# Nanobody swaps against a DUF6922 domain-containing protein

The target is a DUF6922 domain-containing protein from Bacteroidota.

Target sequence: MSSYFNFIDTKALDKKIRSGEFPFSQKLFWDTAVEKIDLKKNQRYIIERVLTRGFLEDFYMLLQIYTTTEIKEALLKSKELDPKTINFCSNYFNIPKQEMHASSFYN

Starting nanobody, numbered sequentially along its chain: QLQLVESGGGLVQAGGSLRLSCTASGSADMMGWFRQGPGKEREFVAVIDVSDGSTYYVDSVKGRFTISRDNAKNTLYLQMNSLKSEDTAVYYCAATTSVGKRLLRYWGKGTRVTVSS

All the structures and binding outcomes here are computed predictions, and none has been measured in the lab.

## Trial 1: Asp49Ile, Asp52Glu and Leu103Lys

With Asp49Ile, Asp52Glu and Leu103Lys together, predicted affinity falls. In the starting binder, both aspartates form salt bridges with the target's Lys27, while Leu103 rests against target Phe22, Gln26 and Ile37. The variant has no reliable predicted placement. Removing a charge partner and putting lysine in a largely hydrophobic patch are both plausible costs, but this trial cannot separate them.

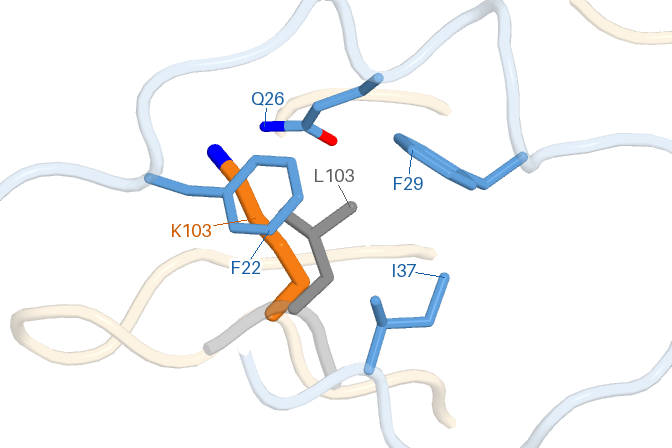
Leu103Lys overlaid on the earlier pose, with the old side chain gray, the new one orange, and target Phe22, Gln26, Phe29 and Ile37 blue. Dashes in these pictures mark polar contacts in a single prediction; a bond that most other predictions lack is treated as absent in the text.

## Trial 2: Leu103Phe

Leu103Phe, also made in the starting design, is expected to hurt. Besides its side-chain packing, the binder's leucine shares a backbone hydrogen bond with target Ile37. Phenylalanine keeps the position hydrophobic, yet the modelled complex becomes uncertain. This suggests that the patch needs a particular shape as well as a greasy surface.

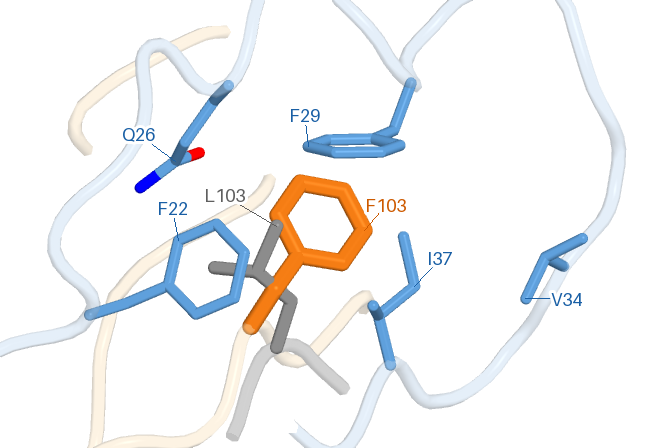
Leu103Phe among target Phe22, Gln26, Phe29, Val34 and Ile37.

## Trial 3: Gly32Leu

Predicted affinity falls with Gly32Leu. The binder's Gly32 only grazes the target's Trp30, whose ring is already surrounded by binder residues including Phe34, Phe44, Val47 and Ala94. With leucine there, no dependable binding arrangement emerges. The space that glycine leaves open is probably room the tryptophan needs.

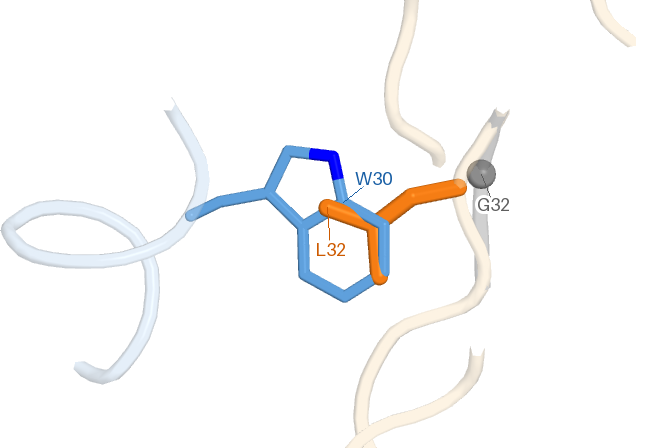
Gly32Leu beside target Trp30, overlaid on the earlier pose.

## Trial 4: Arg102Ser

Arg102Ser leaves predicted affinity about the same. The binder's arginine lies against target Asp38, but also brings a positive charge close to target Lys36. Serine removes that like-charge pairing, touches Lys36 and hydrogen-bonds to Asp38. The two sets of contacts appear to be worth about as much as each other, and the swap is not kept.

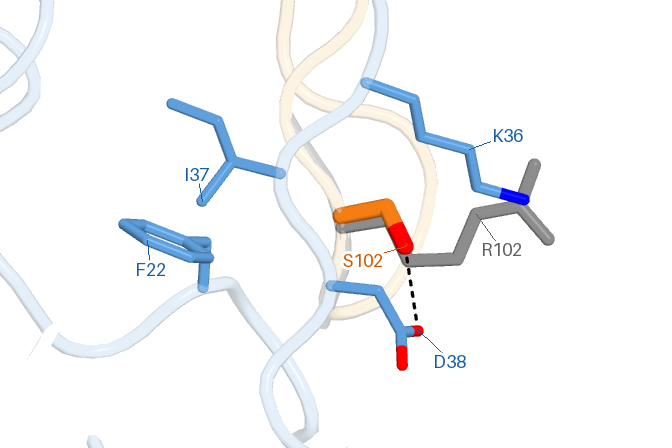
Arg102Ser with target Phe22, Lys36, Ile37 and Asp38.

## Trial 5: Val47Trp

The swap Val47Trp is expected to hurt. The binder's valine forms part of the wall around target Trp30, and the variant cannot be placed with confidence. Two tryptophans can pack well together when there is room, but a site that suits valine may be too tight for a second double ring.

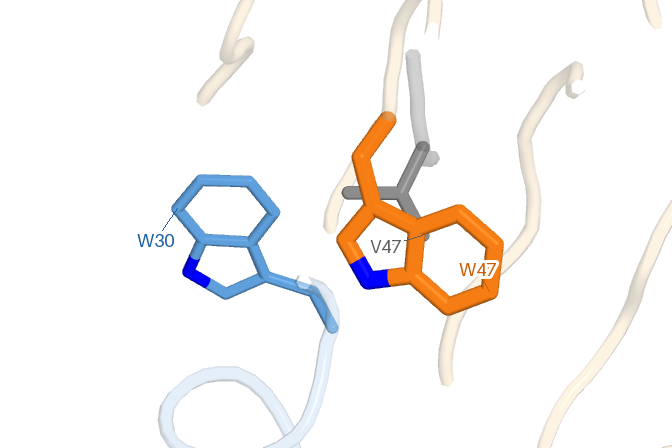
Val47Trp next to target Trp30.

## Trial 6: Arg105Lys

With Arg105Lys, predicted affinity falls. The binder's arginine hydrogen-bonds to the backbone of target Phe29 and Thr32, lies against Trp30 and Glu35, and pairs its own backbone with that of Glu35. Where lysine would sit is unclear. Since the positive charge is preserved, the likely loss is arginine's flat guanidinium group, which can reach several backbone oxygens at once.

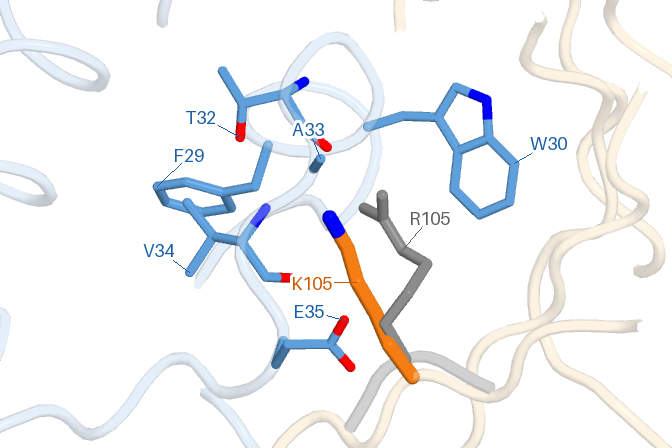
Arg105Lys overlaid on the earlier pose, with the target stretch from Phe29 to Glu35 nearby.

## Trial 7: Ser54Asp, Thr96Tyr and Gly100Thr

Combining Ser54Asp, Thr96Tyr and Gly100Thr is expected to hurt. Beforehand, the binder's Ser54 hydrogen-bonds to target Lys27, Thr96 touches target Trp30, and Gly100 pairs backbones with target Phe22. The new complex is too uncertain to read. Tyrosine may crowd Trp30, or threonine may resist a backbone shape that glycine allows, but no single swap can be blamed.

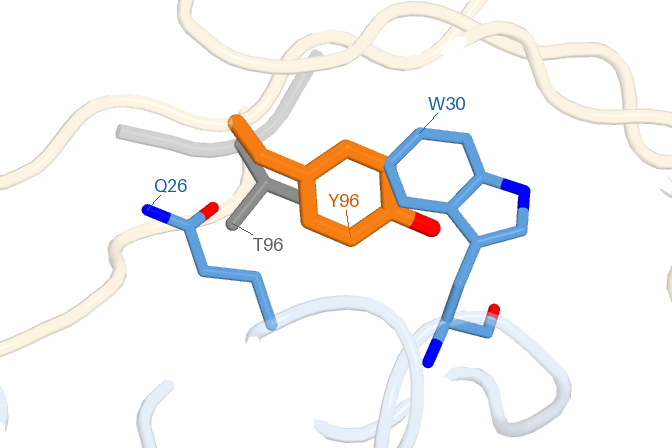
Thr96Tyr near target Gln26 and Trp30, overlaid on the earlier pose.

## Trial 8: Leu104Phe

Leu104Phe makes predicted affinity fall. The binder's leucine leans on target Lys36, whose long carbon chain offers a narrow surface for packing. The variant yields no trustworthy structure of the complex, so the reason is a guess: a broad, rigid ring may be too bulky here.

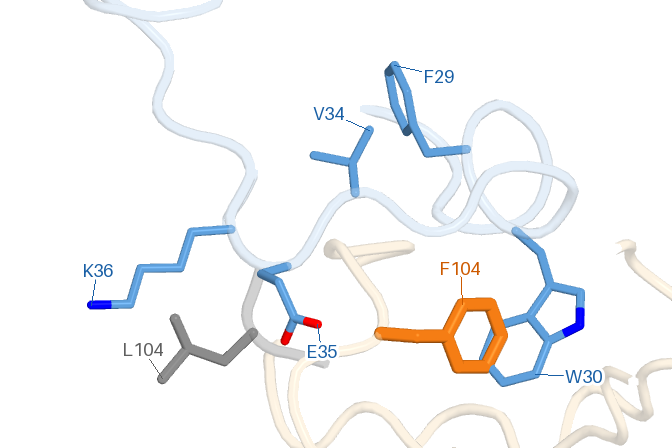
Leu104Phe overlaid on the earlier pose, with target Phe29, Trp30, Val34, Glu35 and Lys36.

## Trial 9: Val47Ile, Ala95Gly and Arg105Gly

Together, Val47Ile, Ala95Gly and Arg105Gly are expected to hurt. All three original binder residues touch target Trp30, though Ala95 does so only lightly, and the variant finds no convincing position on the target. Glycine cannot replace Arg105's side-chain hydrogen bonds, which makes it the leading suspect in light of trial 6. The other swaps may also contribute.

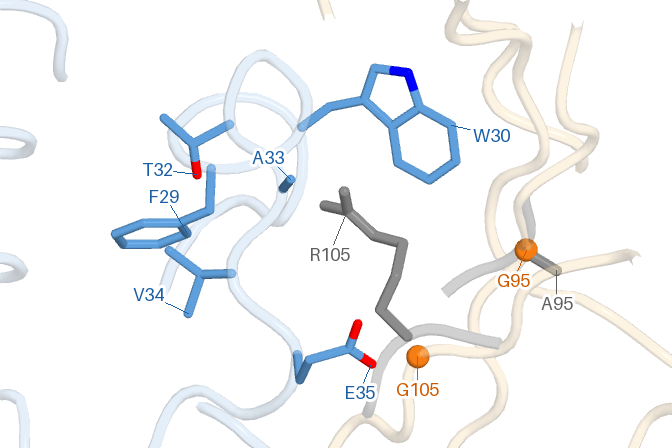
Arg105Gly and Ala95Gly overlaid on the earlier pose, near target residues including Phe29, Trp30, Thr32 and Glu35.

## Trial 10: Leu103Ser

Predicted affinity falls when the binder carries Leu103Ser. Serine is short and polar, so it probably cannot cover target Phe22 and Ile37 as leucine does, although its contacts cannot be predicted reliably. Alongside trial 2, this points to a site that prefers a medium-sized hydrophobic side chain.

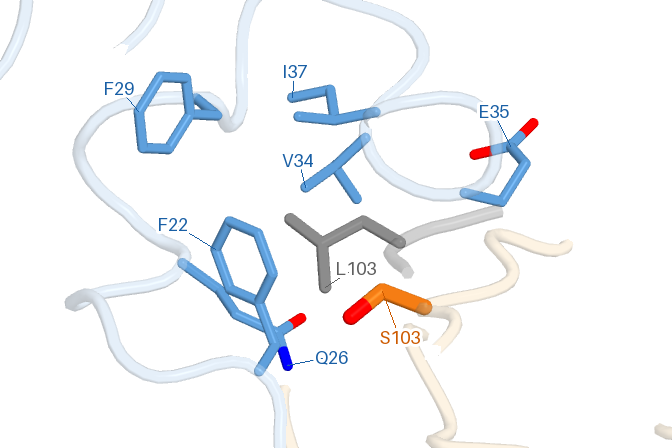
Leu103Ser with target Phe22, Gln26, Phe29, Val34, Glu35 and Ile37.

## Trial 11: Asp29Asn, Val47Phe and Thr96Phe

The trio Asp29Asn, Val47Phe and Thr96Phe is expected to hurt. The binder's Asp29 hydrogen-bonds to target Gln26, while its Val47 and Thr96 both meet target Trp30. After the swaps, the binder's placement is in doubt. Two new rings could overfill the space around Trp30, though their effect cannot be told apart from that of losing the aspartate.

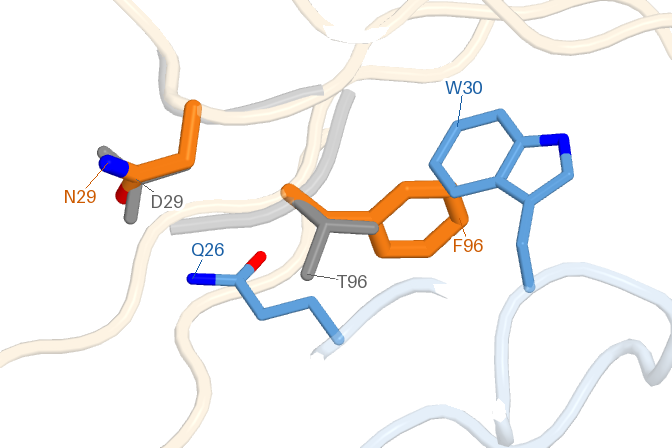
Thr96Phe and Asp29Asn by target Gln26 and Trp30, overlaid on the earlier pose.

## Trial 12: Lys101His

Predicted affinity holds roughly steady with Lys101His. Like lysine, the binder's histidine pairs backbones with target Gly20 and sits against Gly20 and Leu39, which may explain the tolerance. Elsewhere, binder Thr96 gains a hydrogen bond to target Gln26 and binder Arg102 a salt bridge with target Asp38, without clear benefit. The swap is set aside.

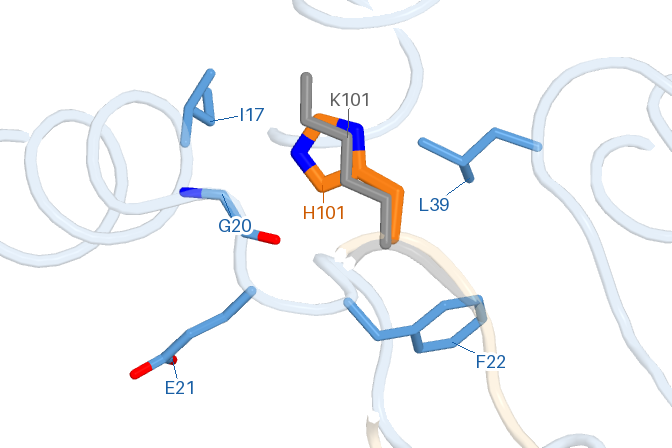
Lys101His with target Ile17, Gly20, Glu21, Phe22 and Leu39.

## Trial 13: Leu104Tyr

Leu104Tyr is expected to hurt. Leucine's contact with target Lys36 gives way to an unresolved interface, as it does with phenylalanine. Adding a hydroxyl offers no rescue, which suggests that the ring's bulk is the problem. The starting sequence is still the best design so far.

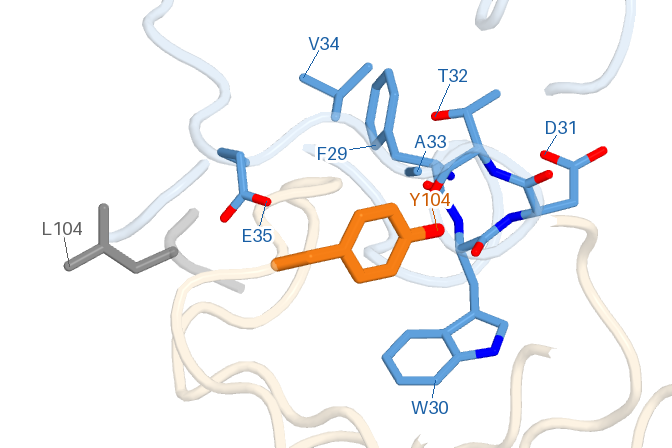
Leu104Tyr overlaid on the earlier pose, with target residues Phe29 through Glu35.

## Trial 14: Thr96Met

With Thr96Met, predicted affinity rises. Where the binder's threonine touches target Trp30, methionine reaches both Trp30 and Gln26. A flexible, hydrophobic chain can plausibly fill space beside the tryptophan without crowding it.

Binder Arg105 also gains a hydrogen bond to the backbone of target Val34. Meanwhile, target Lys27 loses its salt bridge and packing with binder Asp49 and its hydrogen bond with binder Ser54, losses that the gains seem to outweigh. This becomes the best design so far.

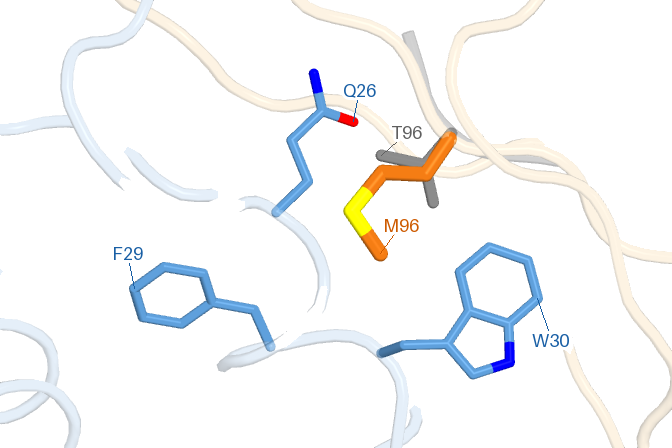
Thr96Met with target Gln26, Phe29 and Trp30.

## Trial 15: Leu104Val

Leu104Val, added on top of Met96, is expected to help. Valine rests on target Lys36 just as leucine does, and binder Arg105 loses its new bond to target Val34, so the contacts do not explain the gain. A compact, beta-branched residue may favor the extended backbone shape its neighbors use to pair with the target, an idea compatible with both bulkier rings faring worse. The swap is carried forward.

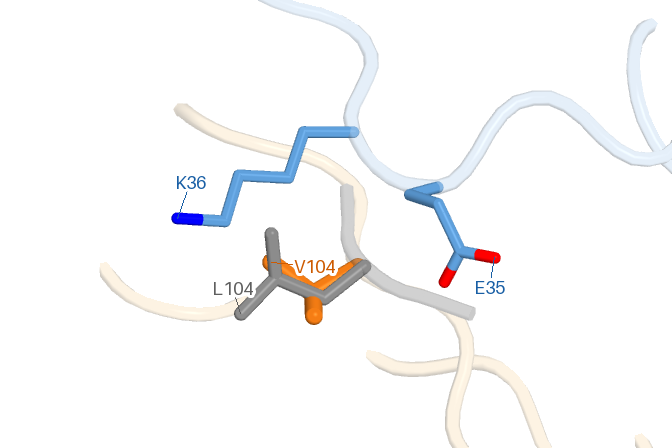
Leu104Val beside target Glu35 and Lys36.

## Trial 16: Met30Leu, Lys101Arg and Arg102Thr

Predicted affinity rises with Met30Leu, Lys101Arg and Arg102Thr. The binder's Leu30 keeps methionine's contacts with target Gln26, Lys27 and Trp30. Arg101 retains lysine's hold on target Gly20 and Leu39, and adds packing against Glu21 and a hydrogen bond to the backbone of Ile17. Thr102 only brushes the target, giving up the salt bridge that arginine by now makes with Asp38 but also removing the like charge near Lys36.

Nearby, binder Met96 trades its contact with target Gln26 for one with Phe29. Arg101's added contacts are an appealing explanation, but no swap is isolated here. All three join the best design so far.

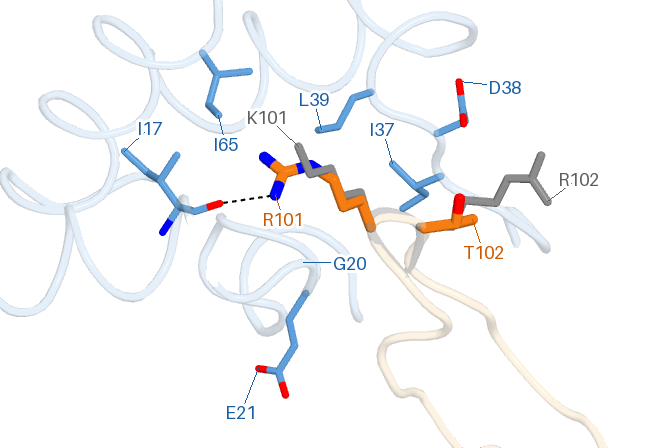
Lys101Arg and Arg102Thr with target Ile17, Gly20, Glu21, Ile37, Asp38, Leu39 and Ile65.

## Trial 17: Met96Leu, Arg101Leu and Thr102Ser

As a set, Met96Leu, Arg101Leu and Thr102Ser are expected to hurt. The binder's Leu96 still meets target Phe29 but loses Trp30. Leu101 stays against target Gly20, Glu21 and Leu39, yet the hydrogen bonds to Ile17 and Gly20 disappear. Ser102 touches target Lys36 and hydrogen-bonds to Asp38, and binder Ser98 gains a bond to target Gln26. Those additions apparently fail to cover the losses at 96 and 101, and the swaps are dropped.

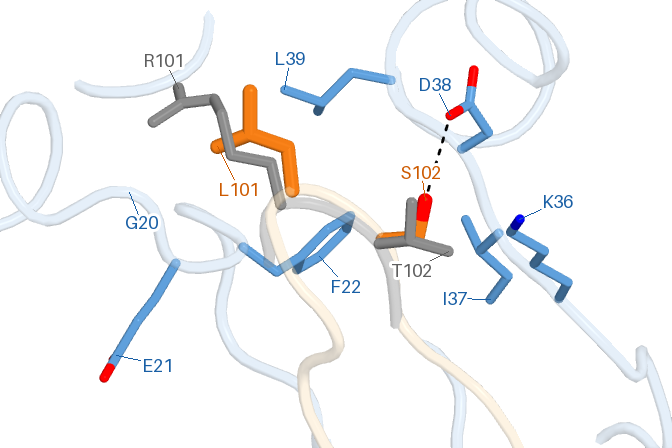
Arg101Leu and Thr102Ser with target Gly20 to Phe22 and Lys36 to Leu39.

## Trial 18: Val47Ala, Ser98Ala and Leu103Lys

With Val47Ala, Ser98Ala and Leu103Lys, predicted affinity falls sharply. The binder's Ala47 hardly reaches target Trp30, and Ala98 loses serine's hydrogen bond to the backbone of target Phe22. Lys103 holds on to target Phe22 and Ile37 but lets go of Gln26 and Phe29.

The disturbance spreads, as binder Gly100 and Arg101 lose their backbone pairing with target Phe22 and Gly20. Target Gln26 also switches its hydrogen bonding from binder Asp29 to Asp49 and Ser51. Together, the swaps seem to shift how the binder is seated, and none is kept.

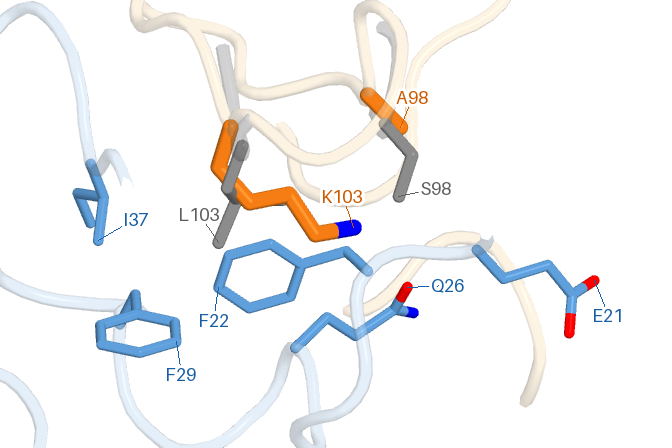
Leu103Lys and Ser98Ala with target Glu21, Phe22, Gln26, Phe29 and Ile37.

## Trial 19: Leu30Arg, Ser54Thr and Arg105Gly

Leu30Arg, Ser54Thr and Arg105Gly are expected to hurt a great deal. In the best design so far, Leu30 lies against target Gln26, Lys27 and Trp30, Ser54 hydrogen-bonds to Lys27, and Arg105 bonds to the backbone of target Phe29, Trp30 and Thr32. No credible complex is predicted for the variant. Removing Arg105's side chain and placing a positive charge near Lys27 are both likely costs, in unknown proportions.

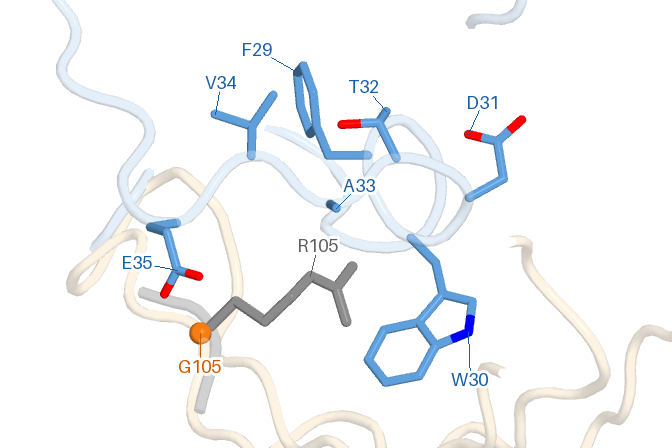
Arg105Gly overlaid on the earlier pose, with target residues Phe29 through Glu35.

## The final design: Met30Leu, Thr96Met, Lys101Arg, Arg102Thr and Leu104Val

The overall best is the design from trial 16. Its predicted affinity is far higher than that of the starting nanobody, and its interface is modelled with confidence. The contacts from binder Asp49 and Ser54 to target Lys27, lost in trial 14, are present again.

Final sequence: QLQLVESGGGLVQAGGSLRLSCTASGSADLMGWFRQGPGKEREFVAVIDVSDGSTYYVDSVKGRFTISRDNAKNTLYLQMNSLKSEDTAVYYCAAMTSVGRTLVRYWGKGTRVTVSS

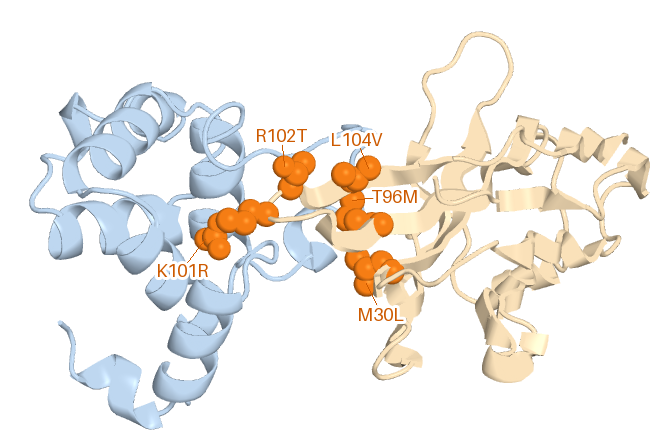
The whole final complex, with the target pale blue, the binder pale orange and the side chains that differ from the start as orange spheres.

## What this target wants from a binder

The predictions favor a fitted hydrophobic pocket for the target's Trp30, lined by binder Leu30, Phe34, Phe44, Val47, Ala94 and Met96. Flexible methionine suits position 96, whereas leucine at 32 and tryptophan at 47 are each expected to hurt, probably through crowding.

They also favor a binder loop that pairs its backbone with the target's at positions 100, 101, 103 and 105. Leucine is preferred at 103, against target Phe22, Phe29 and Ile37. Arginine is preferred at 105, where it bonds to the target backbone around Trp30 and lysine is no substitute. Between them, compact valine does better than leucine, and aromatic rings do worse. Positions 101 and 102 are more forgiving, with arginine and threonine favored as part of a combined change.

Around this core, the favored design keeps polar partners: binder Asp49, Asp52 and Ser54 for target Lys27, binder Asp29 for target Gln26, and binder Trp107 for target Glu35. Above all, the predictions argue against overfilling the Trp30 pocket, adding bulk at 104, or replacing Leu103 or Arg105.